Side-chain replacements in a nanobody modelled against a Demequina MarR regulator

A largely helical protein surface that mixes aromatic and aliphatic side chains with acids and arginines poses a problem of matching: a binder must cover the nonpolar patches without leaving the charged groups beside them poorly solvated. The target here, a MarR family winged helix-turn-helix transcriptional regulator from Demequina, presented such a surface to a nanobody. All structures were computed, and each outcome is a forecast of binding with no measurement behind it.

Target sequence: MDDVDRLDALARMLDRALTRAFESALADRSTTSAEFVMLSVLAAADGPLAWEAVEARLPVGYTPARATDAWNGLEAGGWAAEVDGRHVATDEGLEALEALHGEIERLHDHARDGISDEDYAVAVRVLRTMRDNVED

Starting nanobody sequence: EVQLVESGGGLVQPGGSLRLSCTASGMTSGISSIGWYRQAPGNQRELAATILSGGVKDYADSVKGRFTISRDKNTVYLQMNSLKPEDTAVYYCHLNLWVVPDFSFEYWGQGTQVTVSS

Predicted starting complex, target first:
């Protein structure tokens, strides 16, 4: 966007661009953002989770229908399973998660093309400082 | 499940050195950052050194030239040289995992005490 020069407008546009690129990378691997989030919740848990515990760990804004659709996708793909009312990532799901993390890293590496380490670190500090200033 | 195991803290005289280590266990992929924060009594927790995405190293101004951060796979090291009394703090290993652009898992170690006194 050639005429936008306010930092807040650029930050929002960057967030949208990264989000679209991220969702496109997941779609290339037949995965939705909701499936990826749920798989990550299962992988990070201390053990098998009851459904209520899965739902409680999802980000704000996940409806029951969205959560159910994500579970059905993971289960149909063999990446998650239910055993005695408890929900887990399968070994195949953990391998898929590792591959998806590799795609995220590649996306972020690409986003840094042409940016020096020094400029990148300054940008991170600036954005962190601005966030802290407005959040109290 | 991810666990952070820290070691290397202790008591040293001014001008001394310590080397902290932190190992992330539990088979983590997608590490977006890993490093060290510190908290002195009565202060807010502050960054000491971190390795960001792409291996970019970021240091607090107060430790540049004296501290060196490095990473070998799931282990991060902090070499602390020329220690000063103001470096006295609890040092916490800190790790973020990518999930989605606006949601990540954050993990903290239990902390290791570094005390620099004469």
């Amino acid at each position: 966007m050639d005429d936008v020069d306010r930092l807040d407008a650029l930050a929002r546009m960057l967030d949208r661009a990264l989000t679209r690129a991220f969702e496109s990378a997941l779609a290339d691997r037949s995965t939705t953002s909701a499936e990826f989030v749920m798989l990550s919740v299962l992988a990070a848990a201390d053990g098998p989770l009851a459904w209520e515990a899965v739902e409680a760990r999802l980000p704000v804004g996940y409806t029951p229908a969205r959560a159910t659709d994500a579970w059905n996708g993971l289960e149909a793909g063999g990446w998650a399973a239910e055993v005695d009312g408890r929900h887990v990532a399968t070994d195949e799901g953990l391998e898929a998660l590792e591959a998806l993390h590799g795609e995220i890293e590649r996306l972020h590496d690409h986003a840094r093309d042409g940016i020096s380490d020094e400029d990148y670190a300054v940008a991170v500090r600036v954005l962190r400082t601005m966030r802290d200033n407005v959040e109290d | 499940e991810v666990q952070l195991v820290e070691s290397g803290g202790g008591l040293v005289q001014p001008g001394g050195s310590l080397r902290l280590s932190c190992t992330a266990s539990g088979m983590t992929s997608g590490i977006s950052s890993i490093g060290w924060y510190r908290q002195a009594p009565g202060n807010q927790r502050e960054l000491a050194a971190t390795i960001l995405s792409g291996g970019v190293k970021d240091y607090a101004d107060s430790v540049k030239g004296r501290f060196t951060i490095s990473r070998d796979k799931n282990t991060v090291y902090l070499q602390m040289n020329s220690l000063k009394p103001e470096d006295t703090a609890v040092y916490y290993c800190h790790l973020n995992l990518w999930v989605v652009p606006d949601f990540s898992f954050e993990y903290w170690g239990q902390g290791t005490q570094v005390t620099v006194s004469s």

Residues were numbered sequentially along each chain, not by an antibody scheme. In the starting model, CDR3 lay across the target's Phe22, the helix from Phe36 to Ala44, and Ile104 and His108. CDR1 met target His101, and CDR2 reached from target Arg112 to Arg125. All replacements were in the nanobody, and each mutant was compared with its parent, the best design up to that point.

The first mutant, Trp98Tyr/Val99Ile/Val100Thr in CDR3, was predicted to boost binding. Tyr98 packed on target Ile104 and His108 as the tryptophan had, and added a hydrogen bond to His108. Ile99 kept the valine's contacts with target Phe36, Val37 and Ser40, whereas the more polar Thr100 retained Phe22 but left Phe36 and Val37. In CDR1, Ile31 settled against target Ile104, Glu105 and His108. Either this packing or the new hydrogen bond may have contributed, but no replacement could be credited individually. The mutant became the parent.

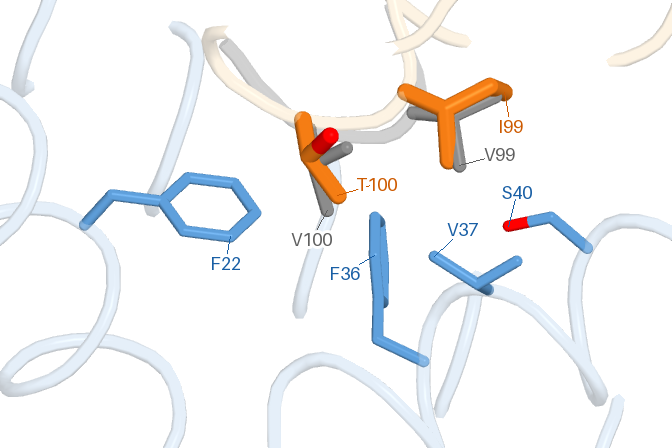
Val99Ile and Val100Thr beside target Phe22, Phe36, Val37 and Ser40, with old side chains in gray, new ones in orange and target residues in blue. Throughout, dashed lines are the polar contacts of just the one model drawn; the description keeps to bonds found in a majority of the models.

Gly30Ser/Leu52Phe/Pro101Val ranked far lower. In CDR2, Leu52 had packed on target Tyr120 and Val124, and the bulkier phenylalanine lay against Arg128 instead. In CDR3, Val101 lost the proline's packing on target Thr19 and Phe22. Ser30 in CDR1 only grazed target Glu105, and its neighbour Ser29 no longer hydrogen-bonded to target His101. With all three loops affected, the cause could not be narrowed down.

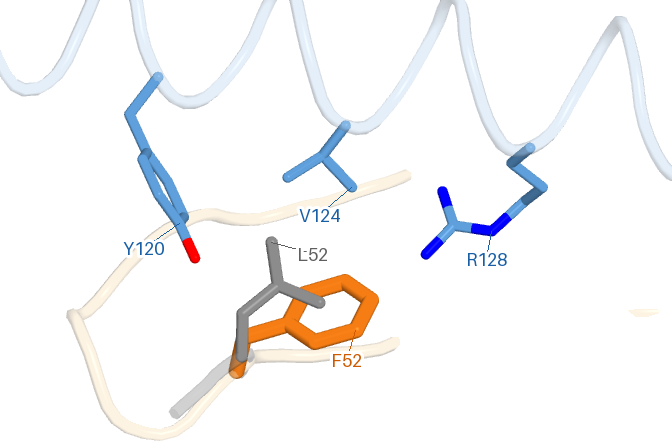
Leu52Phe with target Tyr120, Val124 and Arg128.

Gly30Ser/Gly54Tyr/Pro101Val was expected to hurt binding. Both former glycines gained contacts: Ser30 hydrogen-bonded to target Glu105, and Tyr54 in CDR2 bonded to target Asp109 while packing on Arg112 and Tyr120. However, Val101 again failed to take over the proline's packing, and Ser29 again lost its bonds to target His101. These losses apparently outweighed the additions.

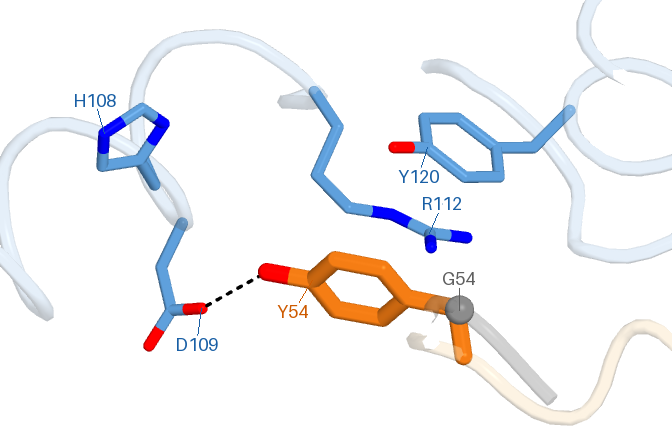
Gly54Tyr near target His108, Asp109, Arg112 and Tyr120, with the old binder superimposed on the new pose.

Gly30Lys/Tyr107Phe was predicted to diminish binding sharply. Lys30 packed on target Glu105 without forming a salt bridge, and the bonds from Ser29 to target His101 disappeared. In CDR3, Tyr107 had only brushed target Ala44, and Phe107 had no stable contact. A side chain at position 30 may have disturbed CDR1, although the contacts did not account for so large a drop.

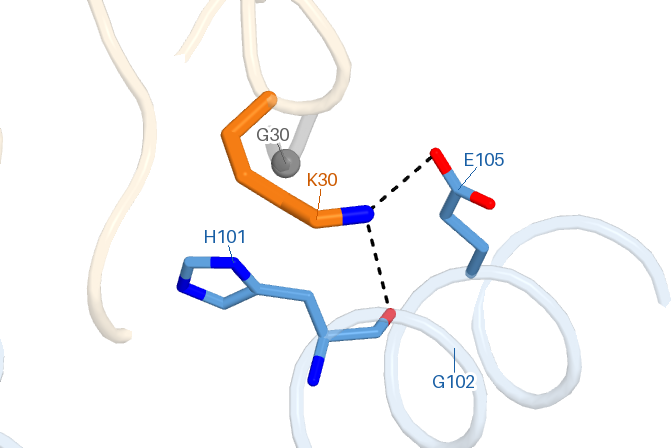
Gly30Lys beside target His101, Gly102 and Glu105.

Ser29Trp/Ser53Lys/Thr100Asn ranked below the parent. Trp29 exchanged the serine's hydrogen bonds for packing on target Phe36, His101 and Ile104. Lys53 in CDR2, where serine had made little contact, formed a salt bridge to target Glu105. Asn100 kept target Phe22, added Phe36 and bonded to Ser33. The nanobody shifted, however, and Ile31 came away from target Ile104 and Glu105, which suggested that the new contacts came at the expense of the existing fit.

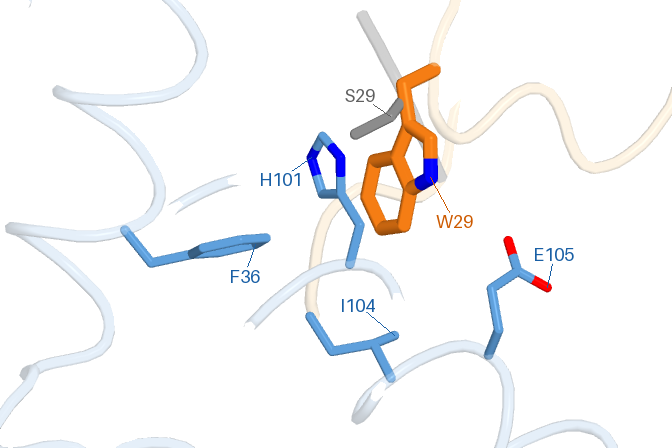
Ser29Trp among target Phe36, His101, Ile104 and Glu105, with the old binder overlaid on the new pose.

Leu52Thr/Tyr59Phe/Phe105Leu was expected to hurt binding badly. The shorter, polar Thr52 lost the leucine's hold on target Tyr120 and Val124. In CDR3, Phe105 had covered target Ser40, Val41 and Ala44, a patch of small side chains suited to a broad ring, and leucine scarcely reached it. Position 59 in CDR2 stayed in marginal contact with target Arg125. The loss of nonpolar packing at both ends of the interface was the likely explanation.

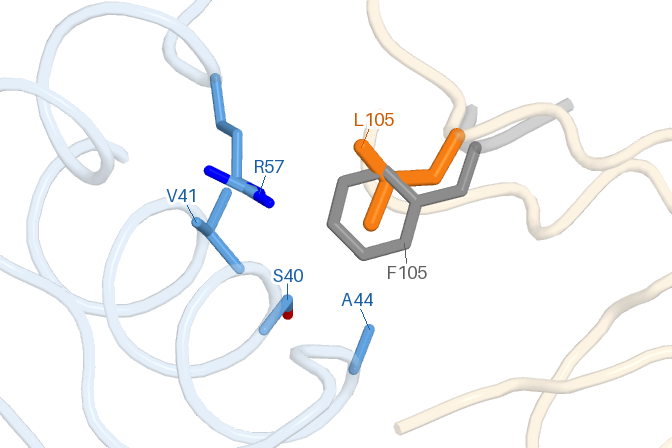
Phe105Leu with target Ser40, Val41, Ala44 and Arg57.

Gly30Leu/Ser53Val/Ile99Thr ranked lower. Leu30 gained packing on target His101 and Glu105, and Val53 on Arg112 and Tyr120. Thr99, however, kept none of the isoleucine's contacts with target Phe36, Val37 and Ser40, consistent with a hydroxyl being a poor match for that mostly nonpolar patch. The pose also moved, and Ser29 lost its bonds to target His101.

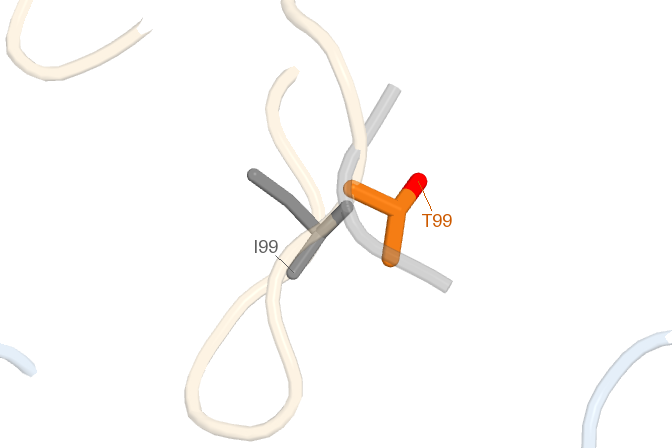
Ile99Thr, with the old binder superimposed on the new pose and no target residue near enough to be drawn.

The CDR3 pair Thr100Gln/Phe103Met was predicted to diminish binding. Gln100 extended beyond target Phe22 to Phe36 and Val37 and bonded to Ser33, while Met103 preserved the phenylalanine's contacts with target Val37 and Pro59. The cost may have arisen elsewhere, since the nanobody shifted, Ser29 lost its backbone bond to target His101, and Ile31 left target Ile104.

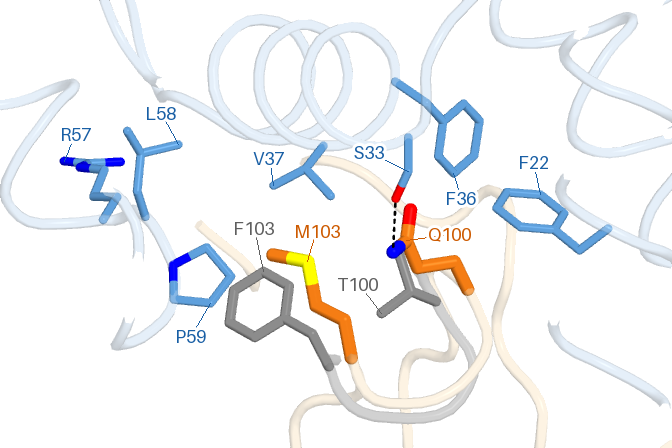
Thr100Gln and Phe103Met with target Phe22, Ser33, Phe36, Val37 and Arg57 to Pro59.

Ser53Tyr/Ile99Val was expected to help. Ser53 had hardly touched the target, whereas Tyr53 packed on target Glu105 and Asp109, hydrogen-bonded to Asp109 and made a backbone bond to Arg112. Val99 restored the original residue, keeping target Phe36 and Val37 but not Ser40. Tyrosine, able both to cover an acidic surface and to donate a hydrogen bond to it, was the more plausible source of the gain, though it was not tested alone. This mutant became the parent.

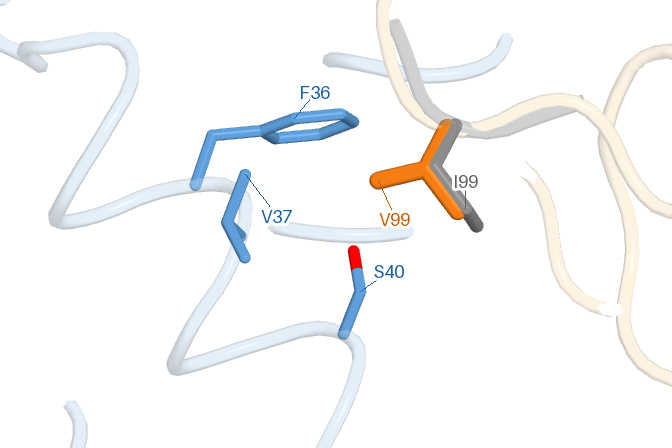
Ile99Val against target Phe36, Val37 and Ser40.

Gly30Arg, made on its own, ranked lower. The glycine backbone had bonded to target Glu105 in this parent, and arginine instead formed salt bridges with Glu98 and Glu105. Despite the matched charges, Ser29 lost its bonds to target His101 and Ile31 left target His108. The Ser29 bonds had vanished in each earlier mutant at position 30 too, suggesting that glycine permitted a loop conformation that side chains disfavored.

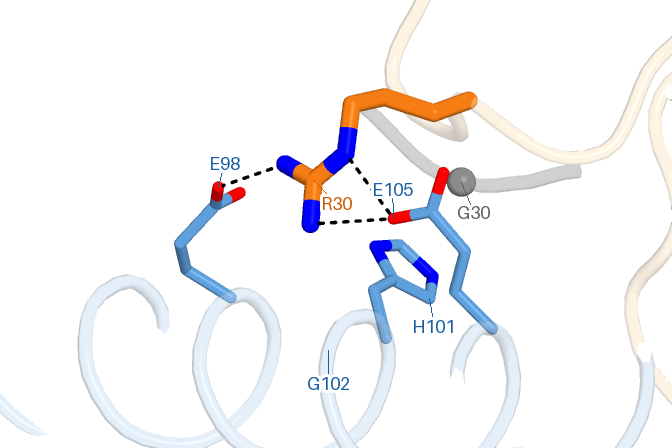
Gly30Arg beside target Glu98, His101, Gly102 and Glu105.

Asp58Tyr in CDR2 was predicted to boost binding. The aspartate had formed salt bridges with target Arg125 and Arg128, and tyrosine instead packed on both arginines and on Val124. Exposed salt bridges often yield little because water competes for the charges, so a ring covering the arginines and the adjacent valine was probably the better use of this surface. The replacement was carried into the next parent.

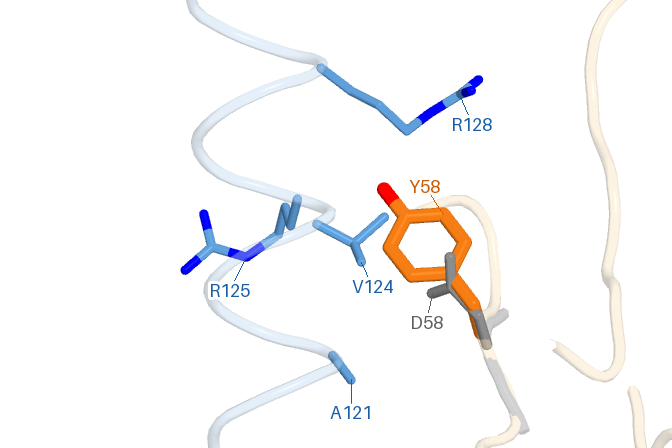
Asp58Tyr with target Ala121, Val124, Arg125 and Arg128.

Tyr53Phe/Tyr58Phe left predicted binding about the same. Without its hydroxyl, residue 53 lost steady contact with the target, including the bond to Asp109. Phe58 kept the tyrosine's packing and added target Ala121, while nanobody Tyr59 and Asp61 engaged target Arg125. The ring thus seemed sufficient at position 58, and gains there may have masked a loss at 53. Both tyrosines were retained.

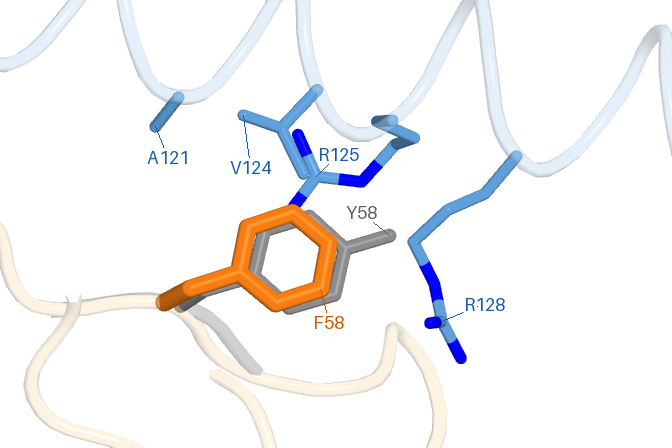
Tyr58Phe against target Ala121, Val124, Arg125 and Arg128.

Val56Ile in CDR2 ranked level with the parent. Both side chains packed on target Asp117 and Tyr120, and isoleucine traded Ala121 for Arg112. The extra carbon was apparently tolerated without benefit, and valine stayed.

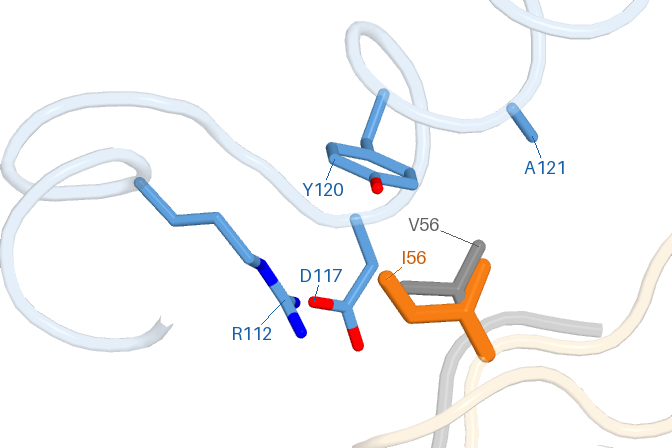
Val56Ile among target Arg112, Asp117, Tyr120 and Ala121.

Leu52Arg was predicted to diminish binding greatly. It removed the packing on target Tyr120 and placed a positive charge near target Arg128, and the CDR1 bonds to target His101 and Glu105 were lost as well. Repulsion probably contributed, but the uncharged phenylalanine and threonine had also appeared in mutants that ranked far lower. The common feature was the loss of leucine's fit against Tyr120.

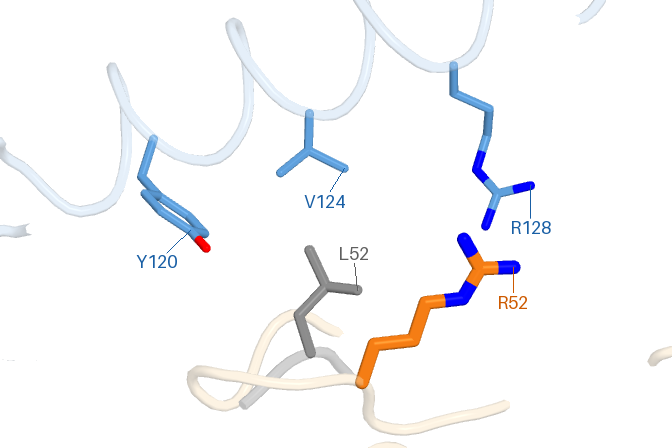
Leu52Arg near target Tyr120, Val124 and Arg128.

Gly30Leu/Phe105Pro was expected to hurt. Leu30 packed on target His101, Ile104 and Glu105 in place of the glycine's backbone bond, but Ser29 lost its hydrogen bonds and Ile31 left target Ile104. Pro105 gave up the phenylalanine's contacts with target Ser40, Val41 and Ala44. Either replacement could have accounted for the decline.

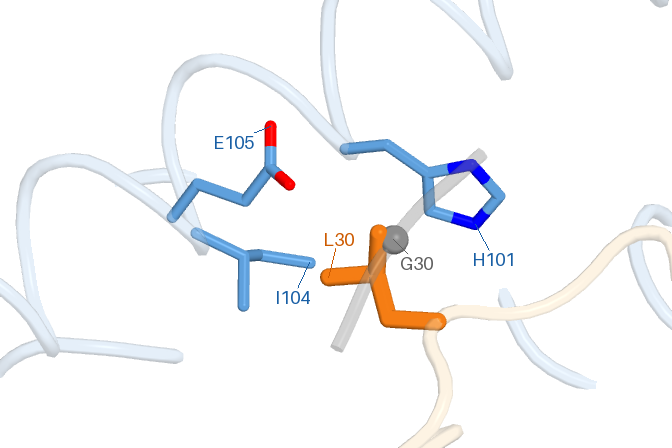
Gly30Leu with target His101, Ile104 and Glu105.

The best design overall was therefore the parent established by Asp58Tyr. It differed from the start by Ser53Tyr/Asp58Tyr/Trp98Tyr/Val100Thr, ranked far higher, and had a confidently predicted interface.

Final nanobody sequence: EVQLVESGGGLVQPGGSLRLSCTASGMTSGISSIGWYRQAPGNQRELAATILYGGVKYYADSVKGRFTISRDKNTVYLQMNSLKPEDTAVYYCHLNLYVTPDFSFEYWGQGTQVTVSS

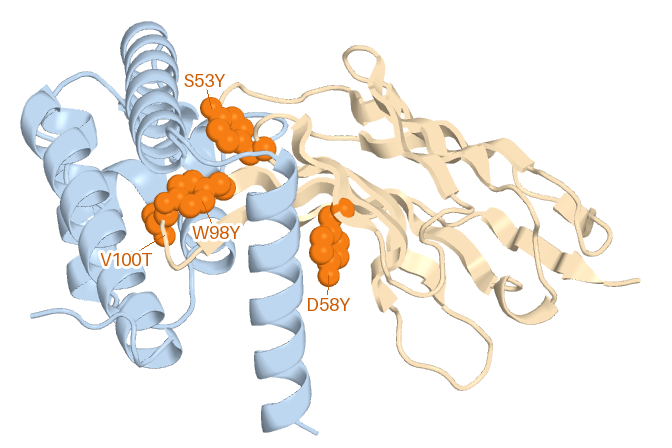
The final complex, with the target in pale blue, the nanobody in pale orange and side chains that differ from the start as orange spheres.

Taken together, the predictions favored an uncharged aromatic ring at nanobody position 58, over target Val124, Arg125 and Arg128, and leucine at 52 against target Tyr120, with valine or isoleucine nearby at 56. In CDR1 they favored Ser29 and Gly30, bonded to target His101 and Glu105, with Ile31 packed alongside. Evidence from combined replacements pointed to tyrosine at 53 by target Asp109 and at 98 by target Ile104 and His108. It also supported a branched aliphatic residue at 99 on target Phe36 and Val37, Thr100 and Pro101 by target Phe22, and phenylalanines at 103, on target Val37 and Pro59, and at 105, over target Ser40, Val41 and Ala44. The predictions disfavored any of the tested side chains at 30, a positive charge at 52, smaller or polar residues on the nonpolar patches, and added salt bridges or bulk that unseated CDR1.